# An antibody Fv against ribosomal protein uS19c

The binder covers a surface of helices and loops on uS19c, a small ribosomal subunit protein from *Phaeodactylum tricornutum*.

Target sequence: MPRSLKKSPFVAYHLLKKINQMNKAGKKDTITTWSRSSTILPSMIGFTIAVYNGKQHVPIFISDQLVGHKLGEFVSTRNFRTHIKADRKTKR

Starting Fv: VH: QVQLVQSGAEVKKPGASVKVSCKASGYTFLDYGIHWVRQAPGQGLEWMGRILPRYGLQKYAPRLQDRVTMTRDTSTSTVYMELSSLRSEDTAVYYCARYNSSSEKDYWGQGTTVTVSS VL: DVVMTQSPLSLPVTLGQPASISCKSSQSLVDTNGDNYLHWFQQRPGQSPRRLIYKASNRDSGVPDRFSGSGSGTDFTLKISRVEAEDVGVYYCMQSFTASYTFGQGTRLEIK

Backbone model:
């Protein structure tokens, strides 16, 4: 019953390499990536990962709540006006 | 004081659906994920999934992903778990929990008994 | 899914004596930083569960120091140095290393 073994999450090699290098060095510098399809792993907690959304790299702080999601789930590919969305967060 | 208060007990027939609510108070609702865990009579704990209220994003246990739906209402600080196509094996106590591996404490609702009987 | 196997499943203990519960995972739970995503929960009779230990060895706020966790990779242990009457209940290990969390089957601790 090897069903659970084949669920390896995709992580772009260069992103994983940067994460591993910085963890070994004890650093949590911001990492830039184009990989929206990479899955957030526990080893990424505490990093800020700037993910390309089609126009710019949007910084995402990785907390343990985000583990298991893909980076692209946290950045929009549409041309949203951030101040319009931020105003909606304050209205109740 | 952090509180998670769940809706009351439910009795359902096989094939029906149940929707259990979990109302959060005493903290910033959007900042913490809410997990659902169930426990059949005399059995252990089974993780069902979690929802991230800020994003409305979920992860579900593979065994349940075709039947479970988790939603939230940010205006009332409430999460919901809906389980469809109920079977007698779904008879359990259903818990919501604020769980986070980086916080120093978890918080659990009181549990909701769901009985599925033919 | 990661399978979590606890032993023993039933643990009668004399009051004041130590207790030890084993948890083994079907795959490693340690990340490249050395963190083990294995946690221990307690469920007292008639109550909701609560976490005692996170990341293998860290006690949650308000957990007595008679509880300790150890182990790495696939083999983990929860110890109670001196069992008290309030420790009666079921103990579960849980992994959060993968996106789909899984519990062990539980260990029922009783005072004999």
């Amino acid at each position: 019953m090897p069903r659970s073994l084949k669920k390896s999450p995709f992580v772009a090699y260069h992103l994983l390499k940067k994460i591993n290098q910085m963890n070994k060095a004890g650093k949590k510098d911001t990492i830039t990536t184009w990989s929206r399809s990479s899955t957030i792993l526990p080893s990424m907690i505490g990093f800020t990962i700037a993910v390309y959304n089609g126009k710019q790299h949007v910084p995402i702080f990785i907390s343990d709540q985000l583990v298991g999601h893909k980076l692209g789930e946290f950045v929009s590919t549409r041309n949203f006006r951030t101040h319009i969305k931020a105003d909606r967060k304050t209205k109740r | 004081q952090v509180q998670l208060v769940q809706s009351g007990a439910e009795v359902k027939k096989p094939g029906a659906s149940v929707k259990v609510s979990c109302k959060a108070s005493g903290y910033t609702f959007l900042d913490y994920g809410i997990h659902w865990v169930r426990q059949a009579p005399g059995q252990g704990l089974e993780w069902m999934g979690r929802i991230l209220p800020r994003y409305g994003l979920q992860k579900y246990a593979p065994r349940l992903q075709d039947r479970v739906t988790m939603t939230r209402d940010t205006s009332t600080s409430t999460v919901y778990m809906e389980l469809s196509s109920l079977r007698s094996e779904d008879t359990a106590v259903y818990y919501c929990a604020r769980y986070n591996s980086s916080s120093e404490k978890d918080y659990w609702g009181q549990g909701t008994t769901v009985t599925v009987s033919s | 899914d990661v399978v979590m196997t606890q032993s023993p499943l039933s643990l009668p203990v004399t009051l004041g004596q130590p207790a030890s519960i084993s948890c083994k995972s079907s795959q490693s739970l340690v990340d490249t930083n050395g963190d083990n995503y294995l946690h221990w929960f307690q469920q007292r009779p008639g109550q909701s569960p609560r976490r005692l230990i996170y990341k293998a060895s860290n006690r949650d706020s308000g957990v007595p120091d008679r509880f300790s966790g150890s182990g790495s990779g696939t083999d983990f242990t929860l110890k109670i140095s001196r069992v008290e009457a309030e420790d009666v209940g079921v103990y579960y290990c849980m992994q959060s290393f993968t996106a789909s969390y899984t519990f062990g089957q539980g260990t029922r601790l009783e005072i004999k």

The surface mixes nonpolar residues (P42, I45, L66, F74) with polar ones (N20, S43, Q65, H69) and acids (D64, E73). Target residues carry no prefix, while H: and L: mark the binder's heavy and light chains, each numbered sequentially. Every structure and outcome here is computed, and none is measured. The starting Fv is the first lead.

## Step 1: H:Y55F, H:L57K, H:N100Q

If H:Y55F, H:L57K and H:N100Q are applied, binding is predicted to fall. CDR-H2 loses a hydroxyl and gains a positive charge, and a CDR-H3 amide lengthens. Neither lead nor variant is reliably placed on the target, so contacts cannot explain the loss.

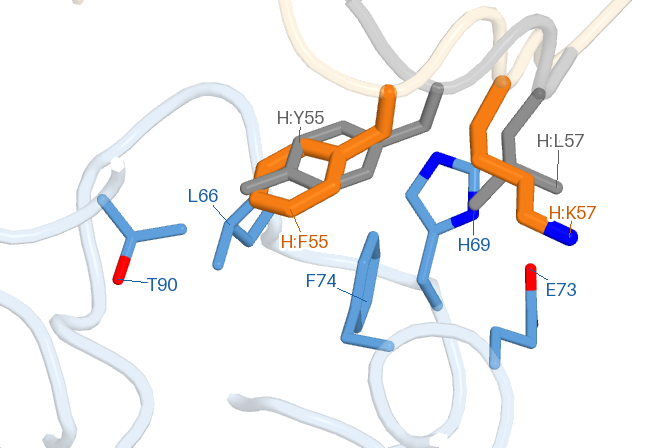
H:L57K and H:Y55F are shown with L66, H69, E73 and F74, with old side chains gray, new ones orange and target residues blue. Throughout, dashed lines are the polar contacts of just the one model drawn; some don't hold up in repeat predictions, and the text doesn't count them.

## Step 2: H:Y55M, L:A99F

In the H:Y55M, L:A99F variant, the modelled interaction is about the same. CDR-H2 gives up an aromatic ring and CDR-L3 acquires one, with no dependable binding mode emerging. The current lead stays.

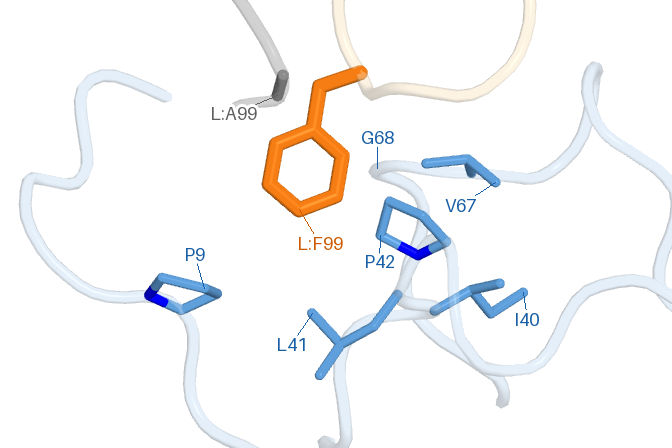
L:A99F is shown with L41, P42, V67 and G68.

## Step 3: H:G33N, H:N100Y, H:S101Y

The predicted outcome for H:G33N, H:N100Y and H:S101Y, against the current lead, is a loss. All add bulk, in CDR-H1 or CDR-H3, but the geometry is too uncertain to blame crowding. None is kept.

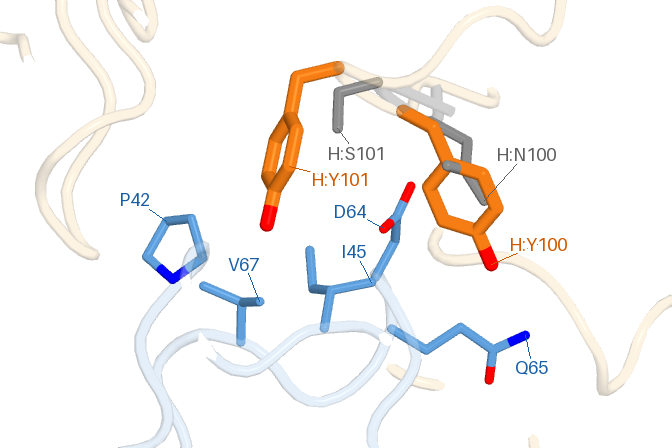
H:S101Y and H:N100Y are shown with P42, I45, D64 and Q65.

## Step 4: H:G33T, H:N100K, L:N33T

In the computation, H:G33T, H:N100K and L:N33T weaken binding and are dropped. Branched threonines enter CDR-H1 and CDR-L1, and a cation enters CDR-H3, with no identifiable partners.

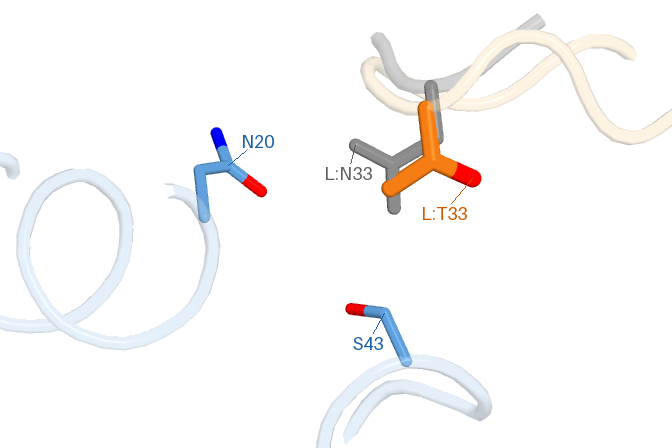
L:N33T is shown with N20 and S43, the old binder overlaid on the new pose.

## Step 5: H:R50W, H:R54D, H:S102Y

If H:R50W, H:R54D and H:S102Y are introduced, expected binding goes down, and the lead stands. CDR-H2 trades its arginines for an indole and an acid, while CDR-H3 gains a ring. The binder's position remains unresolved.

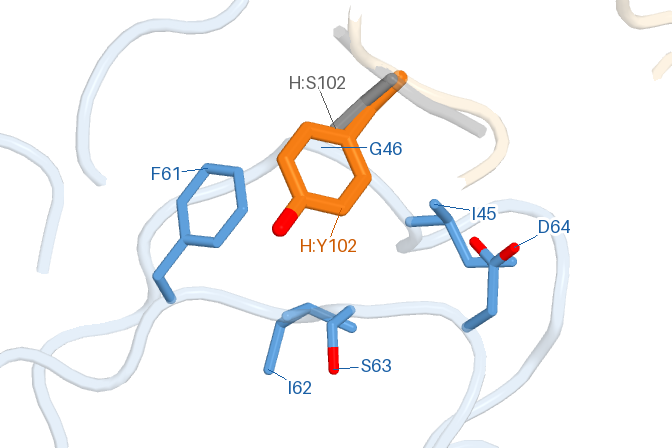
H:S102Y is shown with I45, F61 and D64, the old binder overlaid.

## Step 6: H:Y55I, L:Y37V

In the H:Y55I, L:Y37V variant, the predicted interaction weakens. The new CDR-H2 and CDR-L1 side chains lack tyrosine's flat face and hydroxyl, though no trustworthy structure shows which matters. Both tyrosines stay.

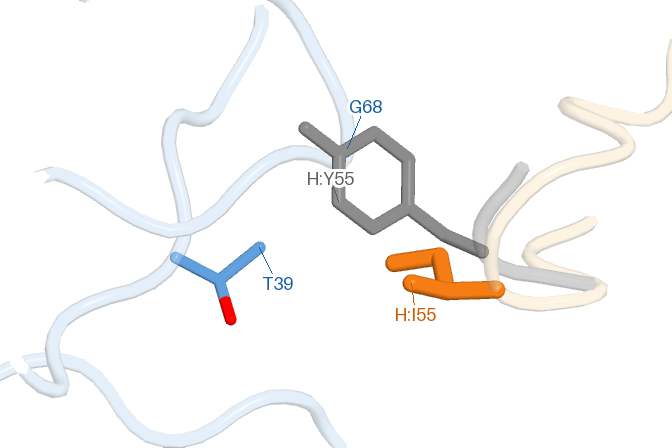
H:Y55I is shown with T39 and G68, the old binder overlaid.

## Step 7: H:L52Q, H:S102K

The computed result for H:L52Q and H:S102K is a loss against the current lead. A nonpolar CDR-H2 position turns polar and CDR-H3 gains a charge, with their contacts unknown. Both are discarded.

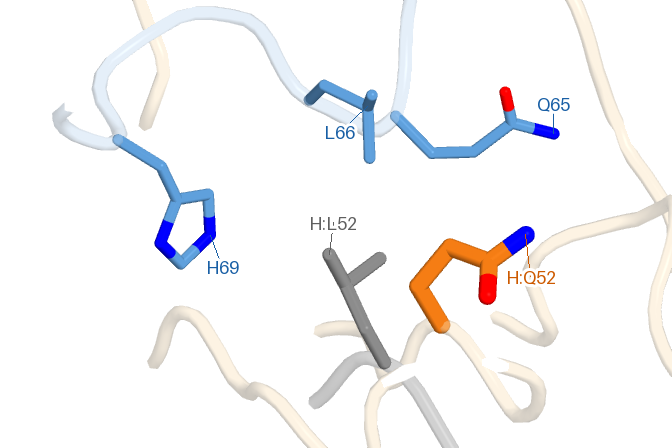
H:L52Q is shown with Q65, L66 and H69.

## Step 8: H:L57K, H:Q58A, H:S102T, L:D31Y

Together, H:L57K, H:Q58A, H:S102T and L:D31Y are predicted to weaken binding, so the lead is unchanged. Alongside the heavy-chain changes, a small CDR-L1 acid becomes a large aromatic. The uncertain placement leaves the cause open.

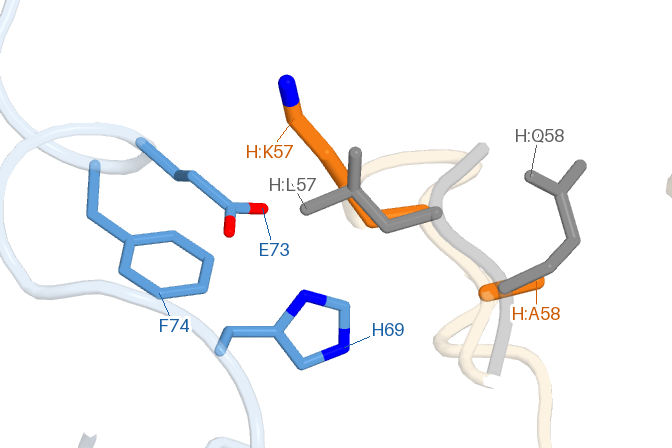
H:L57K and H:Q58A are shown with H69, E73 and F74.

## Step 9: H:L52Y, H:K59S, H:S101L, L:T32M

If H:L52Y, H:K59S, H:S101L and L:T32M are applied, modelled binding declines. Larger side chains enter CDR-H2, CDR-H3 and CDR-L1 and a lysine departs, without settling the binder's orientation. The set is dropped.

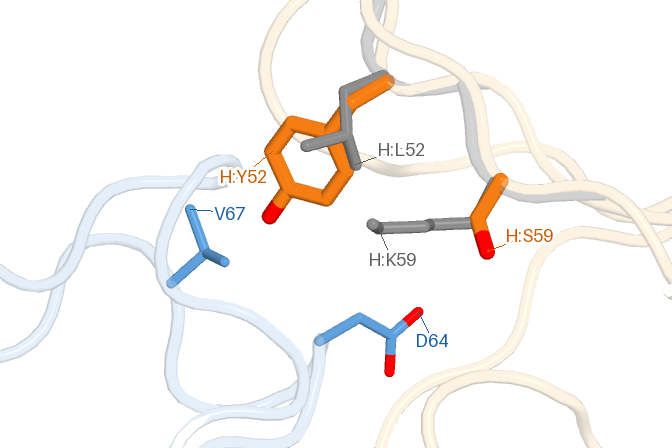
H:L52Y and H:K59S are shown with D64 and V67, the old binder overlaid.

## Step 10: H:L52I, H:S101H

In the H:L52I, H:S101H variant, the predicted interaction strengthens slightly. This becomes the current lead and, unlike its parent, has an interpretable interface.

In CDR-H2, H:I52 rests against Q65, L66, H69 and F74, a partly nonpolar patch compatible with an aliphatic side chain. In CDR-H3, H:H101 lies against D64 and hydrogen-bonds to it through both backbone and side chain. Either mutation could be responsible.

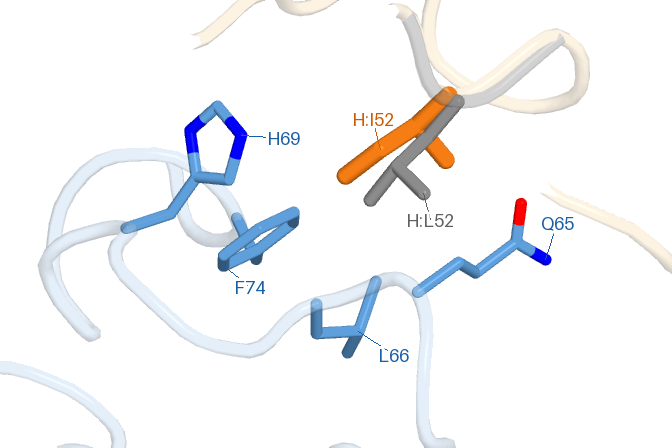
H:L52I is shown with Q65, L66, H69 and F74, the old binder overlaid.

## Step 11: H:I52A, L:D31Q

The predicted outcome for H:I52A and L:D31Q is a gain over the current lead, and both are carried forward.

H:A52 retains only Q65 from the isoleucine's patch. In CDR-L1, where the aspartate grazes S43, the longer, neutral L:Q31 fits against P42 and S43. The binder shifts, bringing H:H101 onto I45 and L:N33 onto S43, while the H:G33 backbone loses its hydrogen bond to Q65. A closer light-chain fit may outweigh the lost packing, but the mutations are not tested separately.

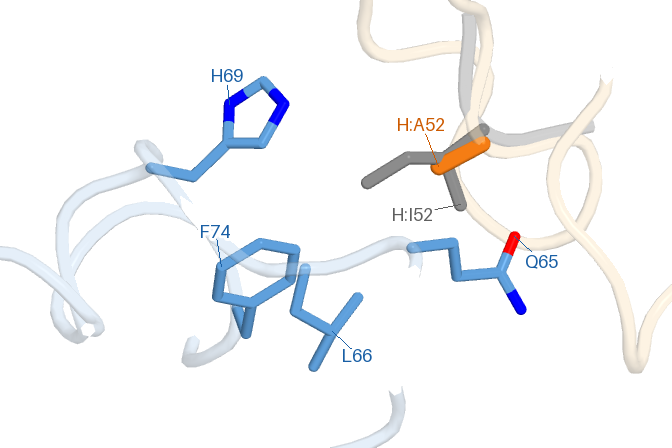
H:I52A is shown with Q65, L66, H69 and F74.

## Step 12: H:L57K, H:Q58A, H:S102T, L:T32S

In the computation, H:L57K, H:Q58A, H:S102T and L:T32S strengthen binding slightly, giving a new lead.

H:L57 contacts H69 and F74, whereas the lysine reaches E73, F74 and T90. Its charge suits E73, although nearby R88 may repel it. H:A58 stays marginal, H:T102 has no persistent partner, and L:S32 preserves the hydrogen bond to N20. As the binder moves, the H:R54 backbone bonds to Q65 and H:K59 leaves G68.

The same heavy-chain mutations accompany a predicted loss in step 8, so the different lead or light-chain mutation probably accounts for the contrast.

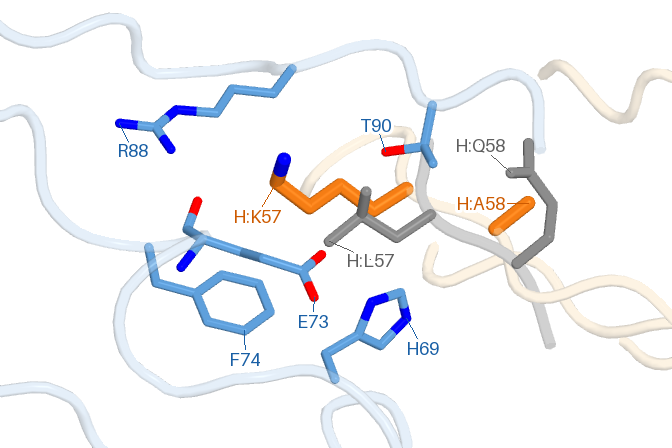
H:L57K and H:Q58A are shown with H69, E73, F74, R88 and T90.

## Step 13: H:A52S, H:R54T, H:K57H, H:A58H

If H:A52S, H:R54T, H:K57H and H:A58H are applied, predicted binding drops sharply, and the lead stands.

In the lead, this CDR-H2 stretch engages Q65, E73, F74 and T90, but the variant has no reliable placement. Lost positive charge or added bulk may dislodge the loop, though no single mutation can be blamed.

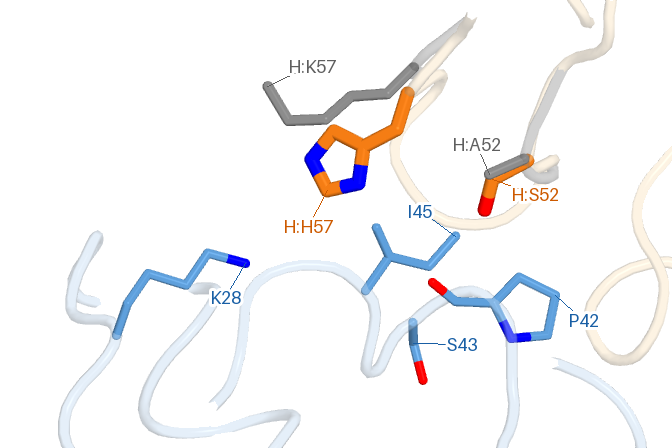
H:K57H and H:A52S are shown with K28, P42, S43 and I45, the old binder overlaid.

## Step 14: H:R54K, H:H101S, L:T98S

In the H:R54K, H:H101S, L:T98S variant, the modelled interaction is slightly stronger, and all are kept.

The restored H:S101 keeps the backbone hydrogen bond to D64 but gives up histidine's side-chain bond and its packing against P42 and D64. H:K54 only brushes Q65, losing the backbone bond, and L:S98 in CDR-L3 remains without a steady contact. Compensation may come from a shift in which H:R50 bonds to the Q65 backbone and H:K59 regains G68, although H:K57 no longer packs against E73.

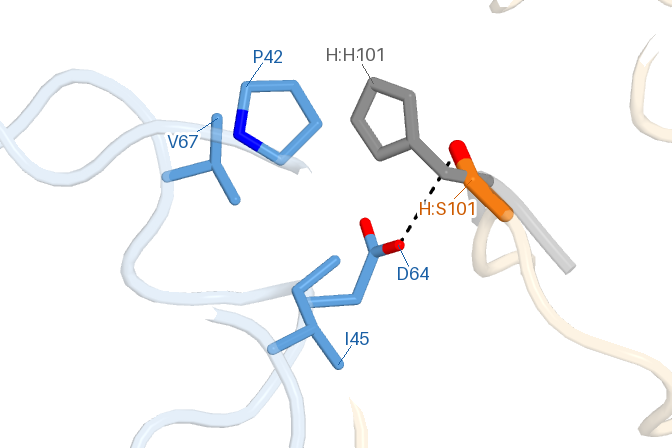
H:H101S is shown with P42, I45, D64 and V67.

## Step 15: H:N100D

The computed outcome for H:N100D, against the current lead, is a gain, and the mutation is retained.

Here the effect belongs to one CDR-H3 residue. Asparagine and aspartate are similar in shape and both sit against D64, but aspartate brings like charges together. That would ordinarily be unfavorable, so the contacts do not explain the result.

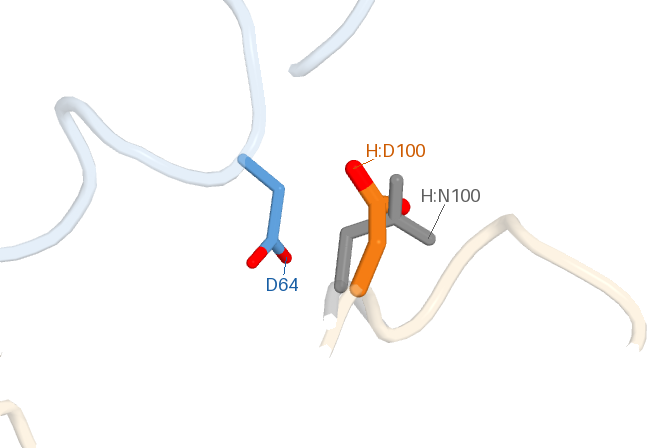
H:N100D is shown with D64.

## Step 16: L:F97Y, L:S100H

Together, L:F97Y and L:S100H are predicted to strengthen binding slightly, and both are kept.

In CDR-L3, L:Y97 skims P42 just as phenylalanine does, and neither L:S100 nor L:H100 holds a lasting contact. Direct contacts offer no reason for this small gain.

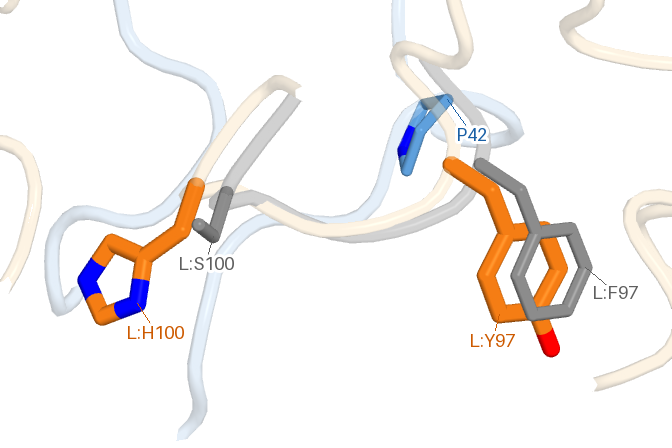
L:F97Y and L:S100H are shown with P42.

## The resulting design

The step 16 variant is the best overall. Its predicted binding is far better than that of the starting Fv, and its interface is modelled with moderate confidence.

Final Fv: VH: QVQLVQSGAEVKKPGASVKVSCKASGYTFLDYGIHWVRQAPGQGLEWMGRIAPKYGKAKYAPRLQDRVTMTRDTSTSTVYMELSSLRSEDTAVYYCARYDSTSEKDYWGQGTTVTVSS VL: DVVMTQSPLSLPVTLGQPASISCKSSQSLVQSNGDNYLHWFQQRPGQSPRRLIYKASNRDSGVPDRFSGSGSGTDFTLKISRVEAEDVGVYYCMQSYSAHYTFGQGTRLEIK

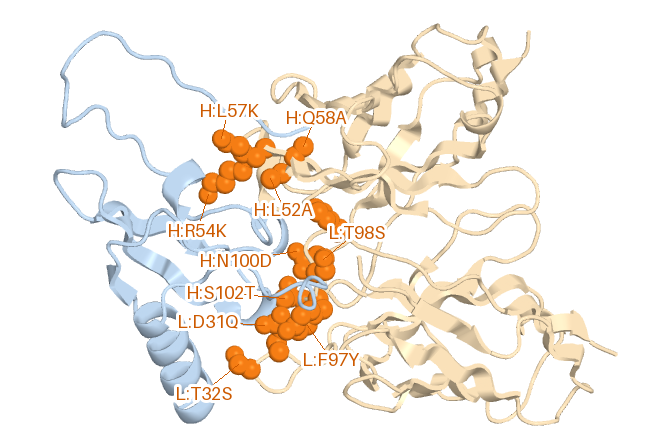
The final complex shows the target in pale blue and the binder in pale orange, with side chains that differ from the start as orange spheres.

## What this surface asks of a binder

The predictions favor a hydrogen-bonded center around D64 and Q65. The backbones of H:L30 and H:D31 bond to Q65, and H:S101 bonds to D64. H:R50 reaches H69 and the backbones of Q65 and V67, while H:K59 bonds to the G68 backbone. Small side chains suffice at H:A52 and H:S101, and H:T102 now lies against I45. Aspartate at H:100 is the only preference isolated by a single mutation.

On one flank, the models favor an aromatic H:Y55 against L66 and F74, and a long cation, H:K57, which forms a salt bridge with E73 in the final complex. On the other, they favor neutral polar residues in CDR-L1: L:Q31 at P42 and S43, L:S32 at N20, and L:N33 at N23 and S43. L:Y37 both packs against P42 and bonds to its backbone.

The predictions discourage replacing H:Y55 and L:Y37 together with aliphatic residues, stripping positive charge from CDR-H2, and enlarging H:100. These cautions come from grouped mutations, so they are less certain for any one position.